# Side-chain replacements in a minibinder against a DUF2158 domain-containing protein

The target was a DUF2158 domain-containing protein.

Target sequence: MMPFTHGDVVQLKSGGPLMTVTGIVGVDQHLADLKAIGFSDGDVSVEYFDNNKLERATFRSTSLEKYEE

Starting binder, the first reference: MSEIQRKVIEILKELLEILDAEIQKGRLFHLWFEFQNYADEFIDIMAAGSPEADKMFEKLFEKLKALKEKVERELQ

Co-folded model of the target and the binder:
Amino acid sequence: MMPFTHGDVVQLKSGGPLMTVTGIVGVDQHLADLKAIGFSDGDVSVEYFDNNKLERATFRSTSLEKYEE
Amino acid sequence: MSEIQRKVIEILKELLEILDAEIQKGRLFHLWFEFQNYADEFIDIMAAGSPEADKMFEKLFEKLKALKEKVERELQ
């Protein structure tokens, strides 16, 4: 079971900006090589704005929580 | 898989474990994001499939060694 789906808004449990899930390891083939370096199925690629620049990062699903406020 | 590719993978795996633990404590976000840039570079090299890939991995490995030194310094 994947903890997040494309389009979910998430943030780091430890704090940080709101981010949007745009890719899922184990679902999106372009992320498959991330498993070679230690990411697992269900980990997510996210996008967010930092100083008006679109940034991308990949996080372990255990570091994130869905934003529902 | 080439020897340099293997070295890059191993150091990325090591850094992922260390830095994931630190960001869960709310620490070292700037080093986590530096790590992310290098993980993205790894993916780009793999996706390109260039005959120059090992040369690119050598350059990436040097950046990762420097990052590892920064991480070790912060954890002292």

All structures and binding changes described here were predicted, not measured.

## 1. D20L

Following D20L, the binder was predicted to bind more weakly than the reference. In the binder's first helix, D20 had formed a salt bridge with target R60 and a hydrogen bond with target S63. Leucine only rested against R60, and binder L16 lost contact with that arginine. This spot probably suited a polar side chain.

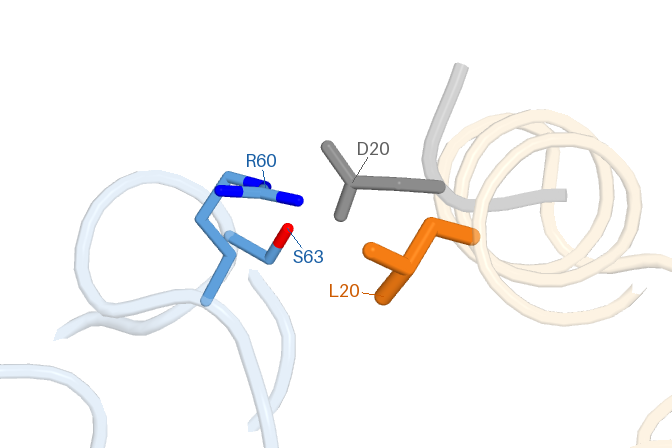
D20L beside target R60 and S63, with the old side chain gray, the new one orange and target residues blue. In every panel, a dashed line is a polar contact in that particular model; only those that persist from model to model count as bonds in the text.

## 2. I9H and K13E

Relative to the reference, I9H with K13E strongly disfavored the modeled complex. Binder I9 had grazed target A36 and I37, while binder K13 lay against I37. The candidate could not be placed reliably, so contacts could not explain the loss.

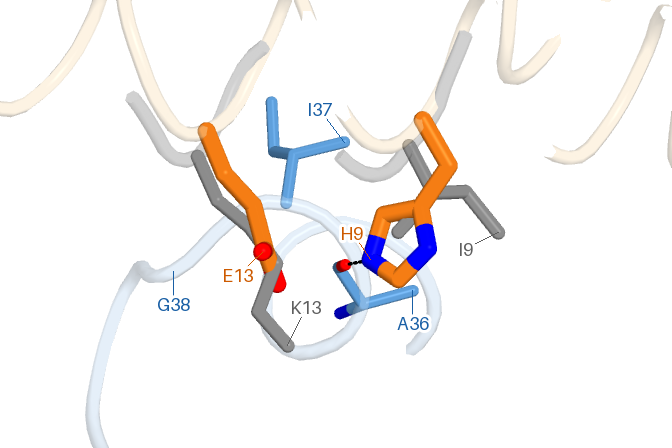
K13E and I9H near target A36, I37 and G38.

## 3. L16E and I43V

The candidate with L16E and I43V had lower predicted affinity than the reference. Binder L16 had covered target G38, F39 and R60; glutamate kept F39 and formed a salt bridge with R60, but left G38. In the binder's second helix, V43 retained target L34 but lost D33. The added charge pair apparently did not repay the reduced packing.

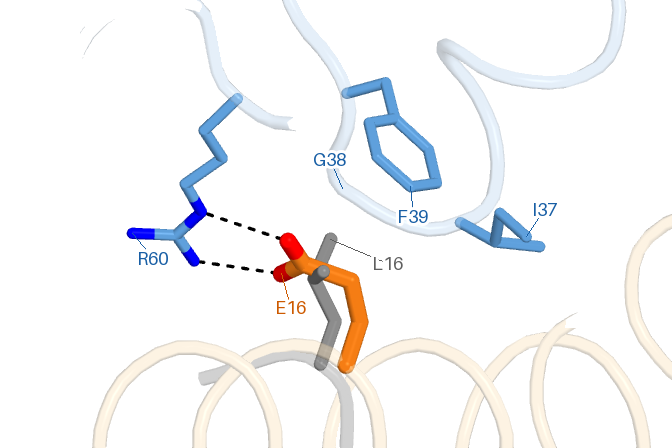
L16E beside target G38, F39 and R60.

## 4. D20N and I43A

Modeling suggested that, with D20N and I43A, the binder roughly retained its affinity, and the reference stayed. Binder N20 gave up the salt bridge but still touched target R60 and hydrogen-bonded to S63. Binder A43 hardly reached target D33 and L34. New contacts, from binder F33 and F35 to target A57 and F39 respectively, may have compensated.

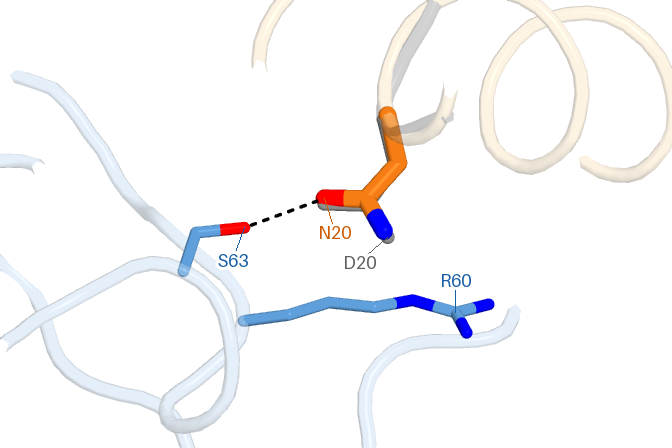
D20N with target R60 and S63.

## 5. D20E and I23K

After D20E and I23K, predicted binding was far weaker. Binder E20 kept the hydrogen bond to target S63 but not the R60 salt bridge. Binder I23 had contacted target F59 and made a backbone hydrogen bond to S14; lysine did neither, and binder F29 lost target L12. A charge beside this hydrophobic patch was plausibly costly.

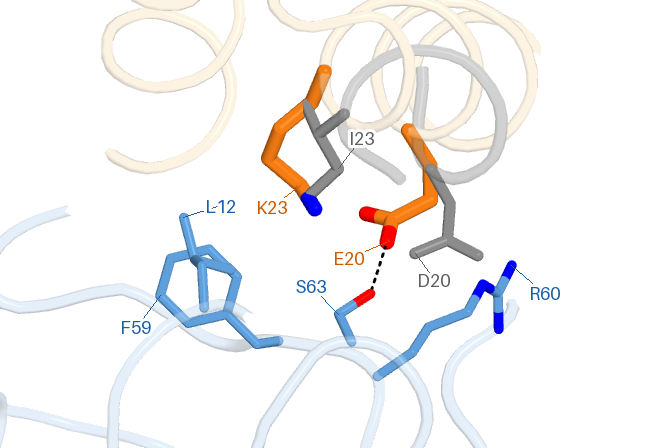
D20E and I23K among target L12, F59, R60 and S63.

## 6. W32Y

Compared with the reference, W32Y seemed to favor complex formation in the model. Like tryptophan, tyrosine lay against target F59, but it also hydrogen-bonded to the backbone of T58 in the same target strand. Its hydroxyl likely supplied a polar anchor while the ring preserved packing. This candidate became the reference.

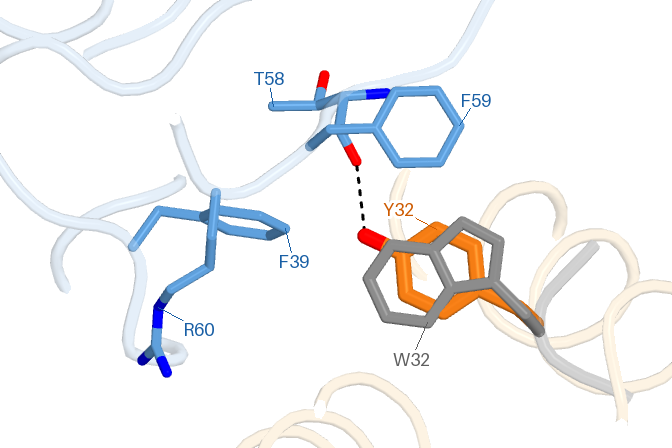
W32Y next to target T58 and F59.

## 7. Q24H and D40W

With Q24H and D40W, computed affinity was far below that of the new reference. Binder Q24 had only skimmed the target, whereas histidine contacted target S63 and hydrogen-bonded to the T62 backbone. D40W exchanged a salt bridge with target R56 for packing against L31 and R56. Lost charge pairing or added bulk may have hurt, but neither replacement was tested alone.

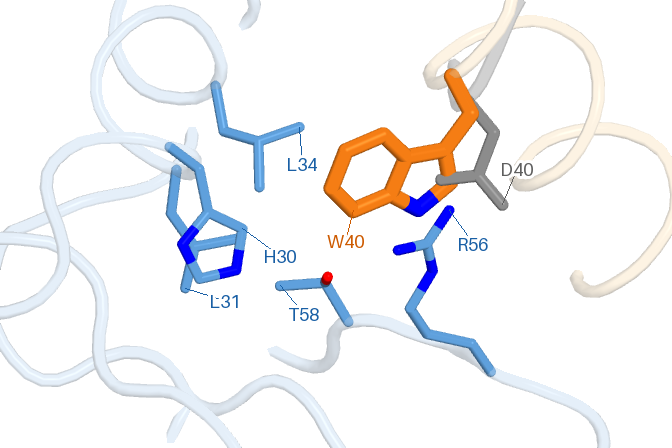
D40W near target L31, L34 and R56.

## 8. Y32H and F42K

Modeling indicated that, upon Y32H and F42K, the binder lost much of its affinity. Binder Y32 had engaged target T58 and F59, and binder F42 had met target I37. No dependable binding arrangement emerged, so the cost of swapping these rings for more polar groups remained a conjecture.

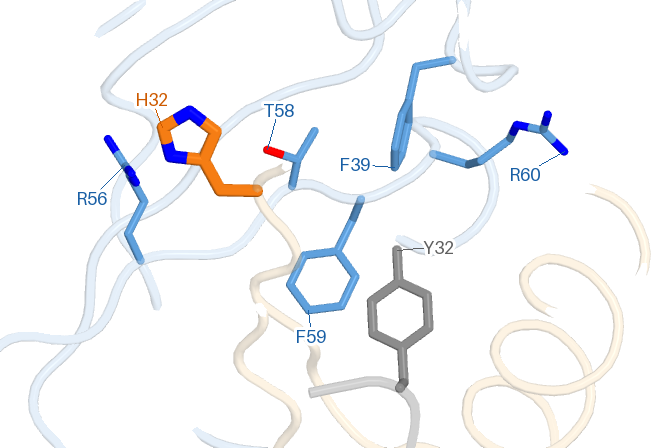
Y32H laid onto the reference's pose, near target T58 and F59.

## 9. K13I and D20W

Following K13I and D20W, the binder was expected to bind far more weakly. Binder I13 kept the contact with target I37. Binder W20 spread over target F39, F59 and R60 but lost the salt bridge and hydrogen bond. As with D20L, hydrophobic contact seemed a poor substitute, although K13I could have contributed.

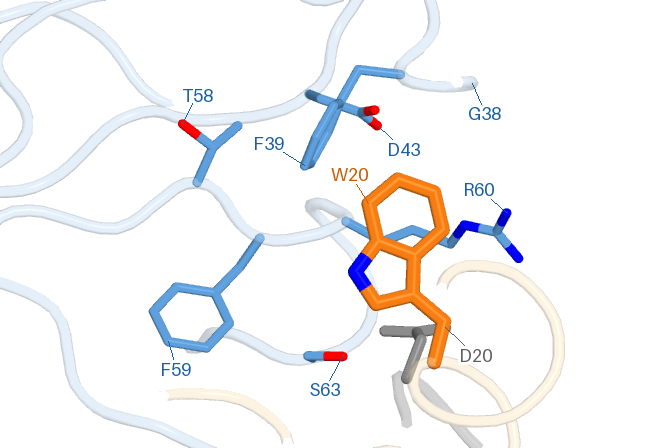
D20W among target F39, F59, R60 and S63.

## 10. I43L

Against the reference, I43L appeared to leave predicted complex formation about unchanged. Leucine met D33 and L34 on a target helix just as isoleucine had, and binder F42 also reached D33. These similar hydrophobic side chains seemed interchangeable here, and the replacement was not kept.

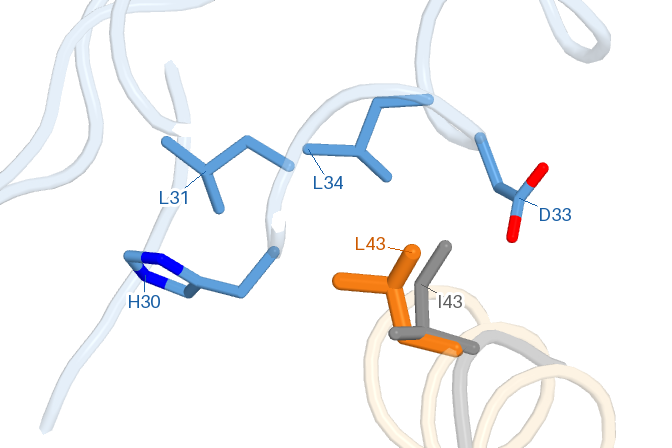
I43L beside target D33 and L34.

## 11. D20E and I43Q

The candidate with D20E and I43Q had similar computed affinity and did not displace the reference. Binder E20 traded the salt bridge for a hydrogen bond to the backbone of target R60, keeping S63. Binder Q43 touched target L34 and hydrogen-bonded to the backbone of target H30. Tolerance of D20E here pointed toward I23K as the likelier problem in candidate 5.

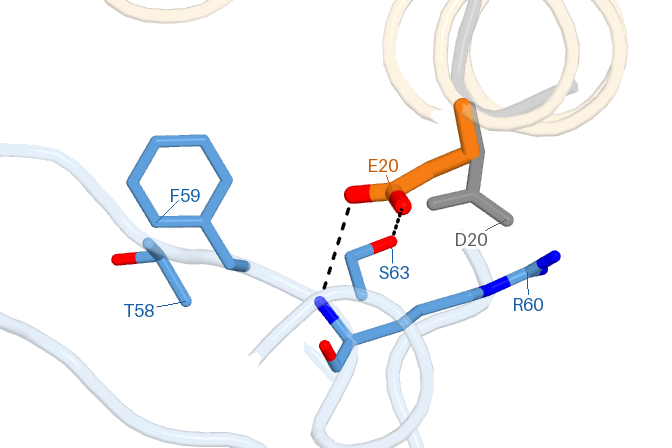
D20E alongside target R60 and S63.

## 12. L16P and F33R

Modeling suggested that the binder lost affinity upon L16P and F33R. Binder P16 abandoned target G38 and F39, and proline may also have distorted the helix. Binder R33 formed salt bridges with target D50 and E55 in place of phenylalanine's packing against Y48, A57 and F59. Binder D20 also lost its bond to target S63. Again, new salt bridges did not guarantee a gain.

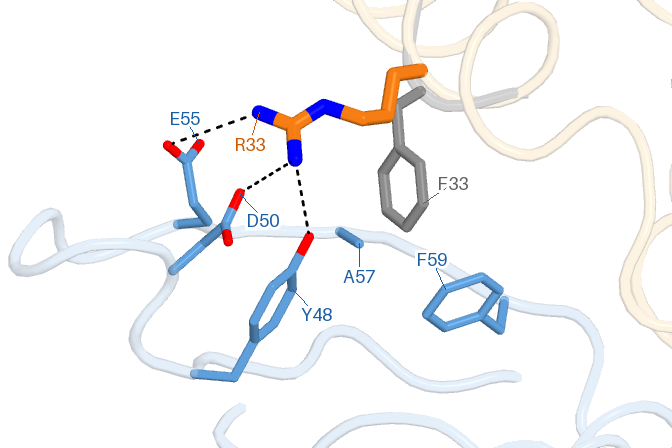
F33R near target Y48, D50, E55 and F59.

## 13. I23F and I43T

With I23F and I43T, modeled binding became far weaker. Binder F23 reached target L12 as well as F59, but the backbone hydrogen bond to target S14 disappeared. Binder T43 still met target D33 and L34. Since position 43 had tolerated glutamine, the bulky ring at 23 was the likelier cause.

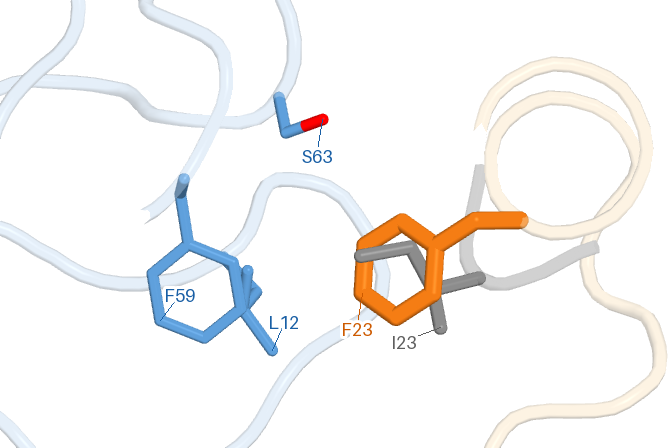
I23F beside target L12 and F59.

## 14. D20R and F33V

Relative to the reference, D20R with F33V was predicted to favor complex formation. Binder R20 formed a salt bridge with target D43 while still lying against target R60, despite their like charges. Arginine's length probably gave access to this acidic partner.

The smaller binder V33 kept target Y48 and exchanged A57 and F59 for E55. Meanwhile, binder F29 gained target P17 and Y48, and binder I23 gained target L12, suggesting a closer fit. Neither replacement could be credited alone, and both entered the reference.

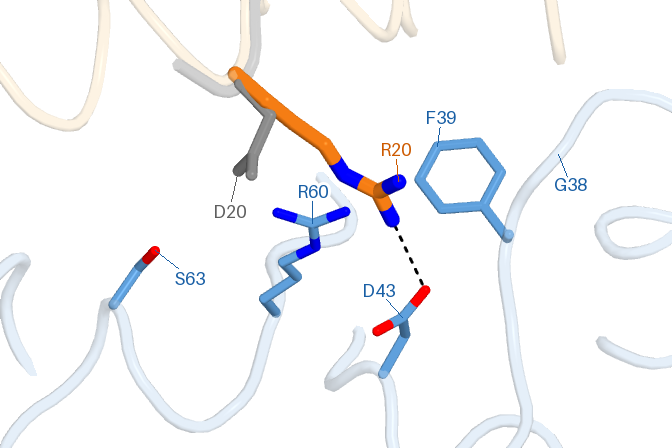
D20R among target G38, D43 and R60.

## 15. H30N and Q36S

The candidate with H30N and Q36S showed higher predicted affinity than the reference. Binder position 30 had no stable target contact before or after. Binder S36 kept glutamine's contact with target A57 and its hydrogen bond to the T58 backbone, while giving up R56 and another bond to T58.

Elsewhere, binder I9 met target I37, binder I43 met target L31, and binder R20 hydrogen-bonded to the target G38 backbone, although binder V33 lost its packing. A smaller residue at 36 may have let the helices settle differently, but its effect was not isolated. Both replacements were carried forward.

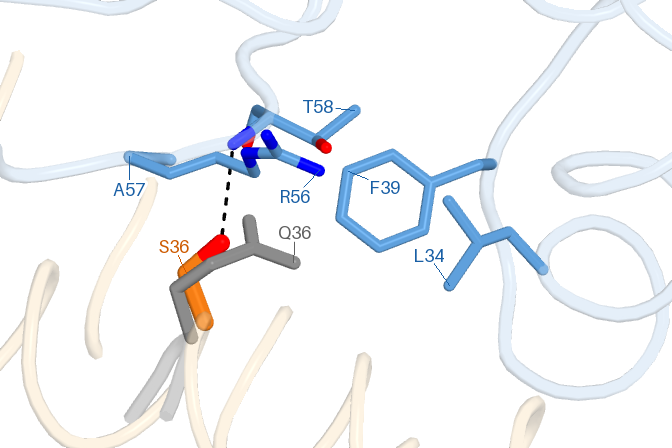
Q36S next to target R56, A57 and T58.

## 16. Y32F

In the model, the binder lost affinity upon Y32F. Phenylalanine retained target F59 but neither touched T58 nor bonded to its backbone. A regained salt bridge between binder D40 and target R56 did not make up the difference. Because only a hydroxyl was removed, this candidate supported the hydrogen-bond explanation for W32Y.

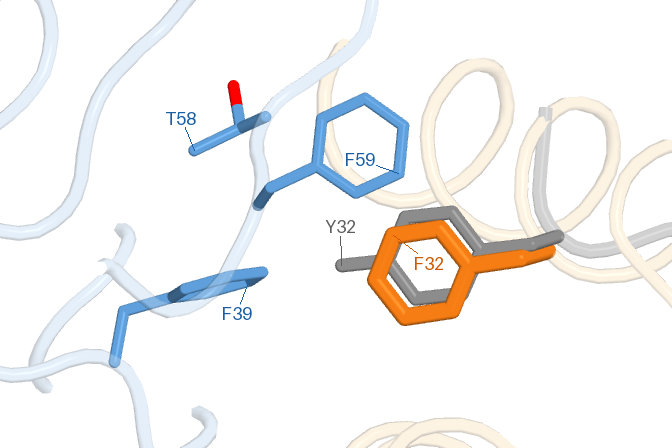
Y32F with target F39, T58 and F59.

## 17. R20N and S36F

Following R20N and S36F, the binder was predicted to bind much more weakly. Binder N20 hydrogen-bonded to target S63 but relinquished G38, D43 and R60. Binder F36 touched target L34, F39 and R56 through T58, yet lost the backbone hydrogen bond. Binder I9, Y32 and I43 each shed packing, so the ring may have wedged the surfaces apart, though R20N could share the blame.

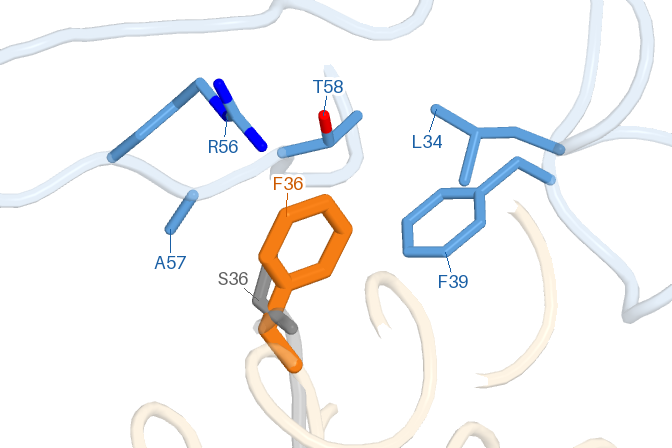
S36F among target L34, F39, R56, A57 and T58.

## The final design and what the target favored

Candidate 15 was the best overall. Carrying D20R, H30N, W32Y, F33V and Q36S, it was predicted to bind far better than the start, with a confidently modeled interface.

Final sequence: MSEIQRKVIEILKELLEILRAEIQKGRLFNLYVEFSNYADEFIDIMAAGSPEADKMFEKLFEKLKALKEKVERELQ

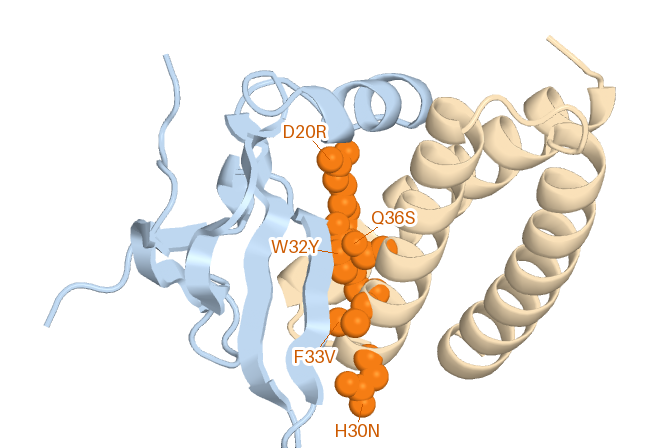
The final complex, with the target pale blue, the binder pale orange and side chains differing from the start as orange spheres.

The predictions favored a binder that covered two largely hydrophobic areas. Binder I9, L12, K13, F42, I43 and M46 surrounded the target's helical stretch from L31 to I37, with binder L16 and F35 on nearby target F39. Binder I23 and F29 covered the patch of target L12, P17, Y48 and F59.

Between these areas, the favored polar anchors were tyrosine at binder position 32 and a small hydrogen-bonding residue at 36, both engaging the target T58 backbone, plus arginine at 20 reaching target D43 and G38. Serine was tested only alongside H30N, and arginine arrived only with F33V. Binder position 43 was comparatively permissive.

The predictions argued against leucine at binder position 20 and against removing the hydroxyl at 32. Less certainly, since these came in pairs, they disfavored large aromatics at 20, 23, 36 and 40, proline at 16, and new charges at hydrophobic positions 16, 23 and 42.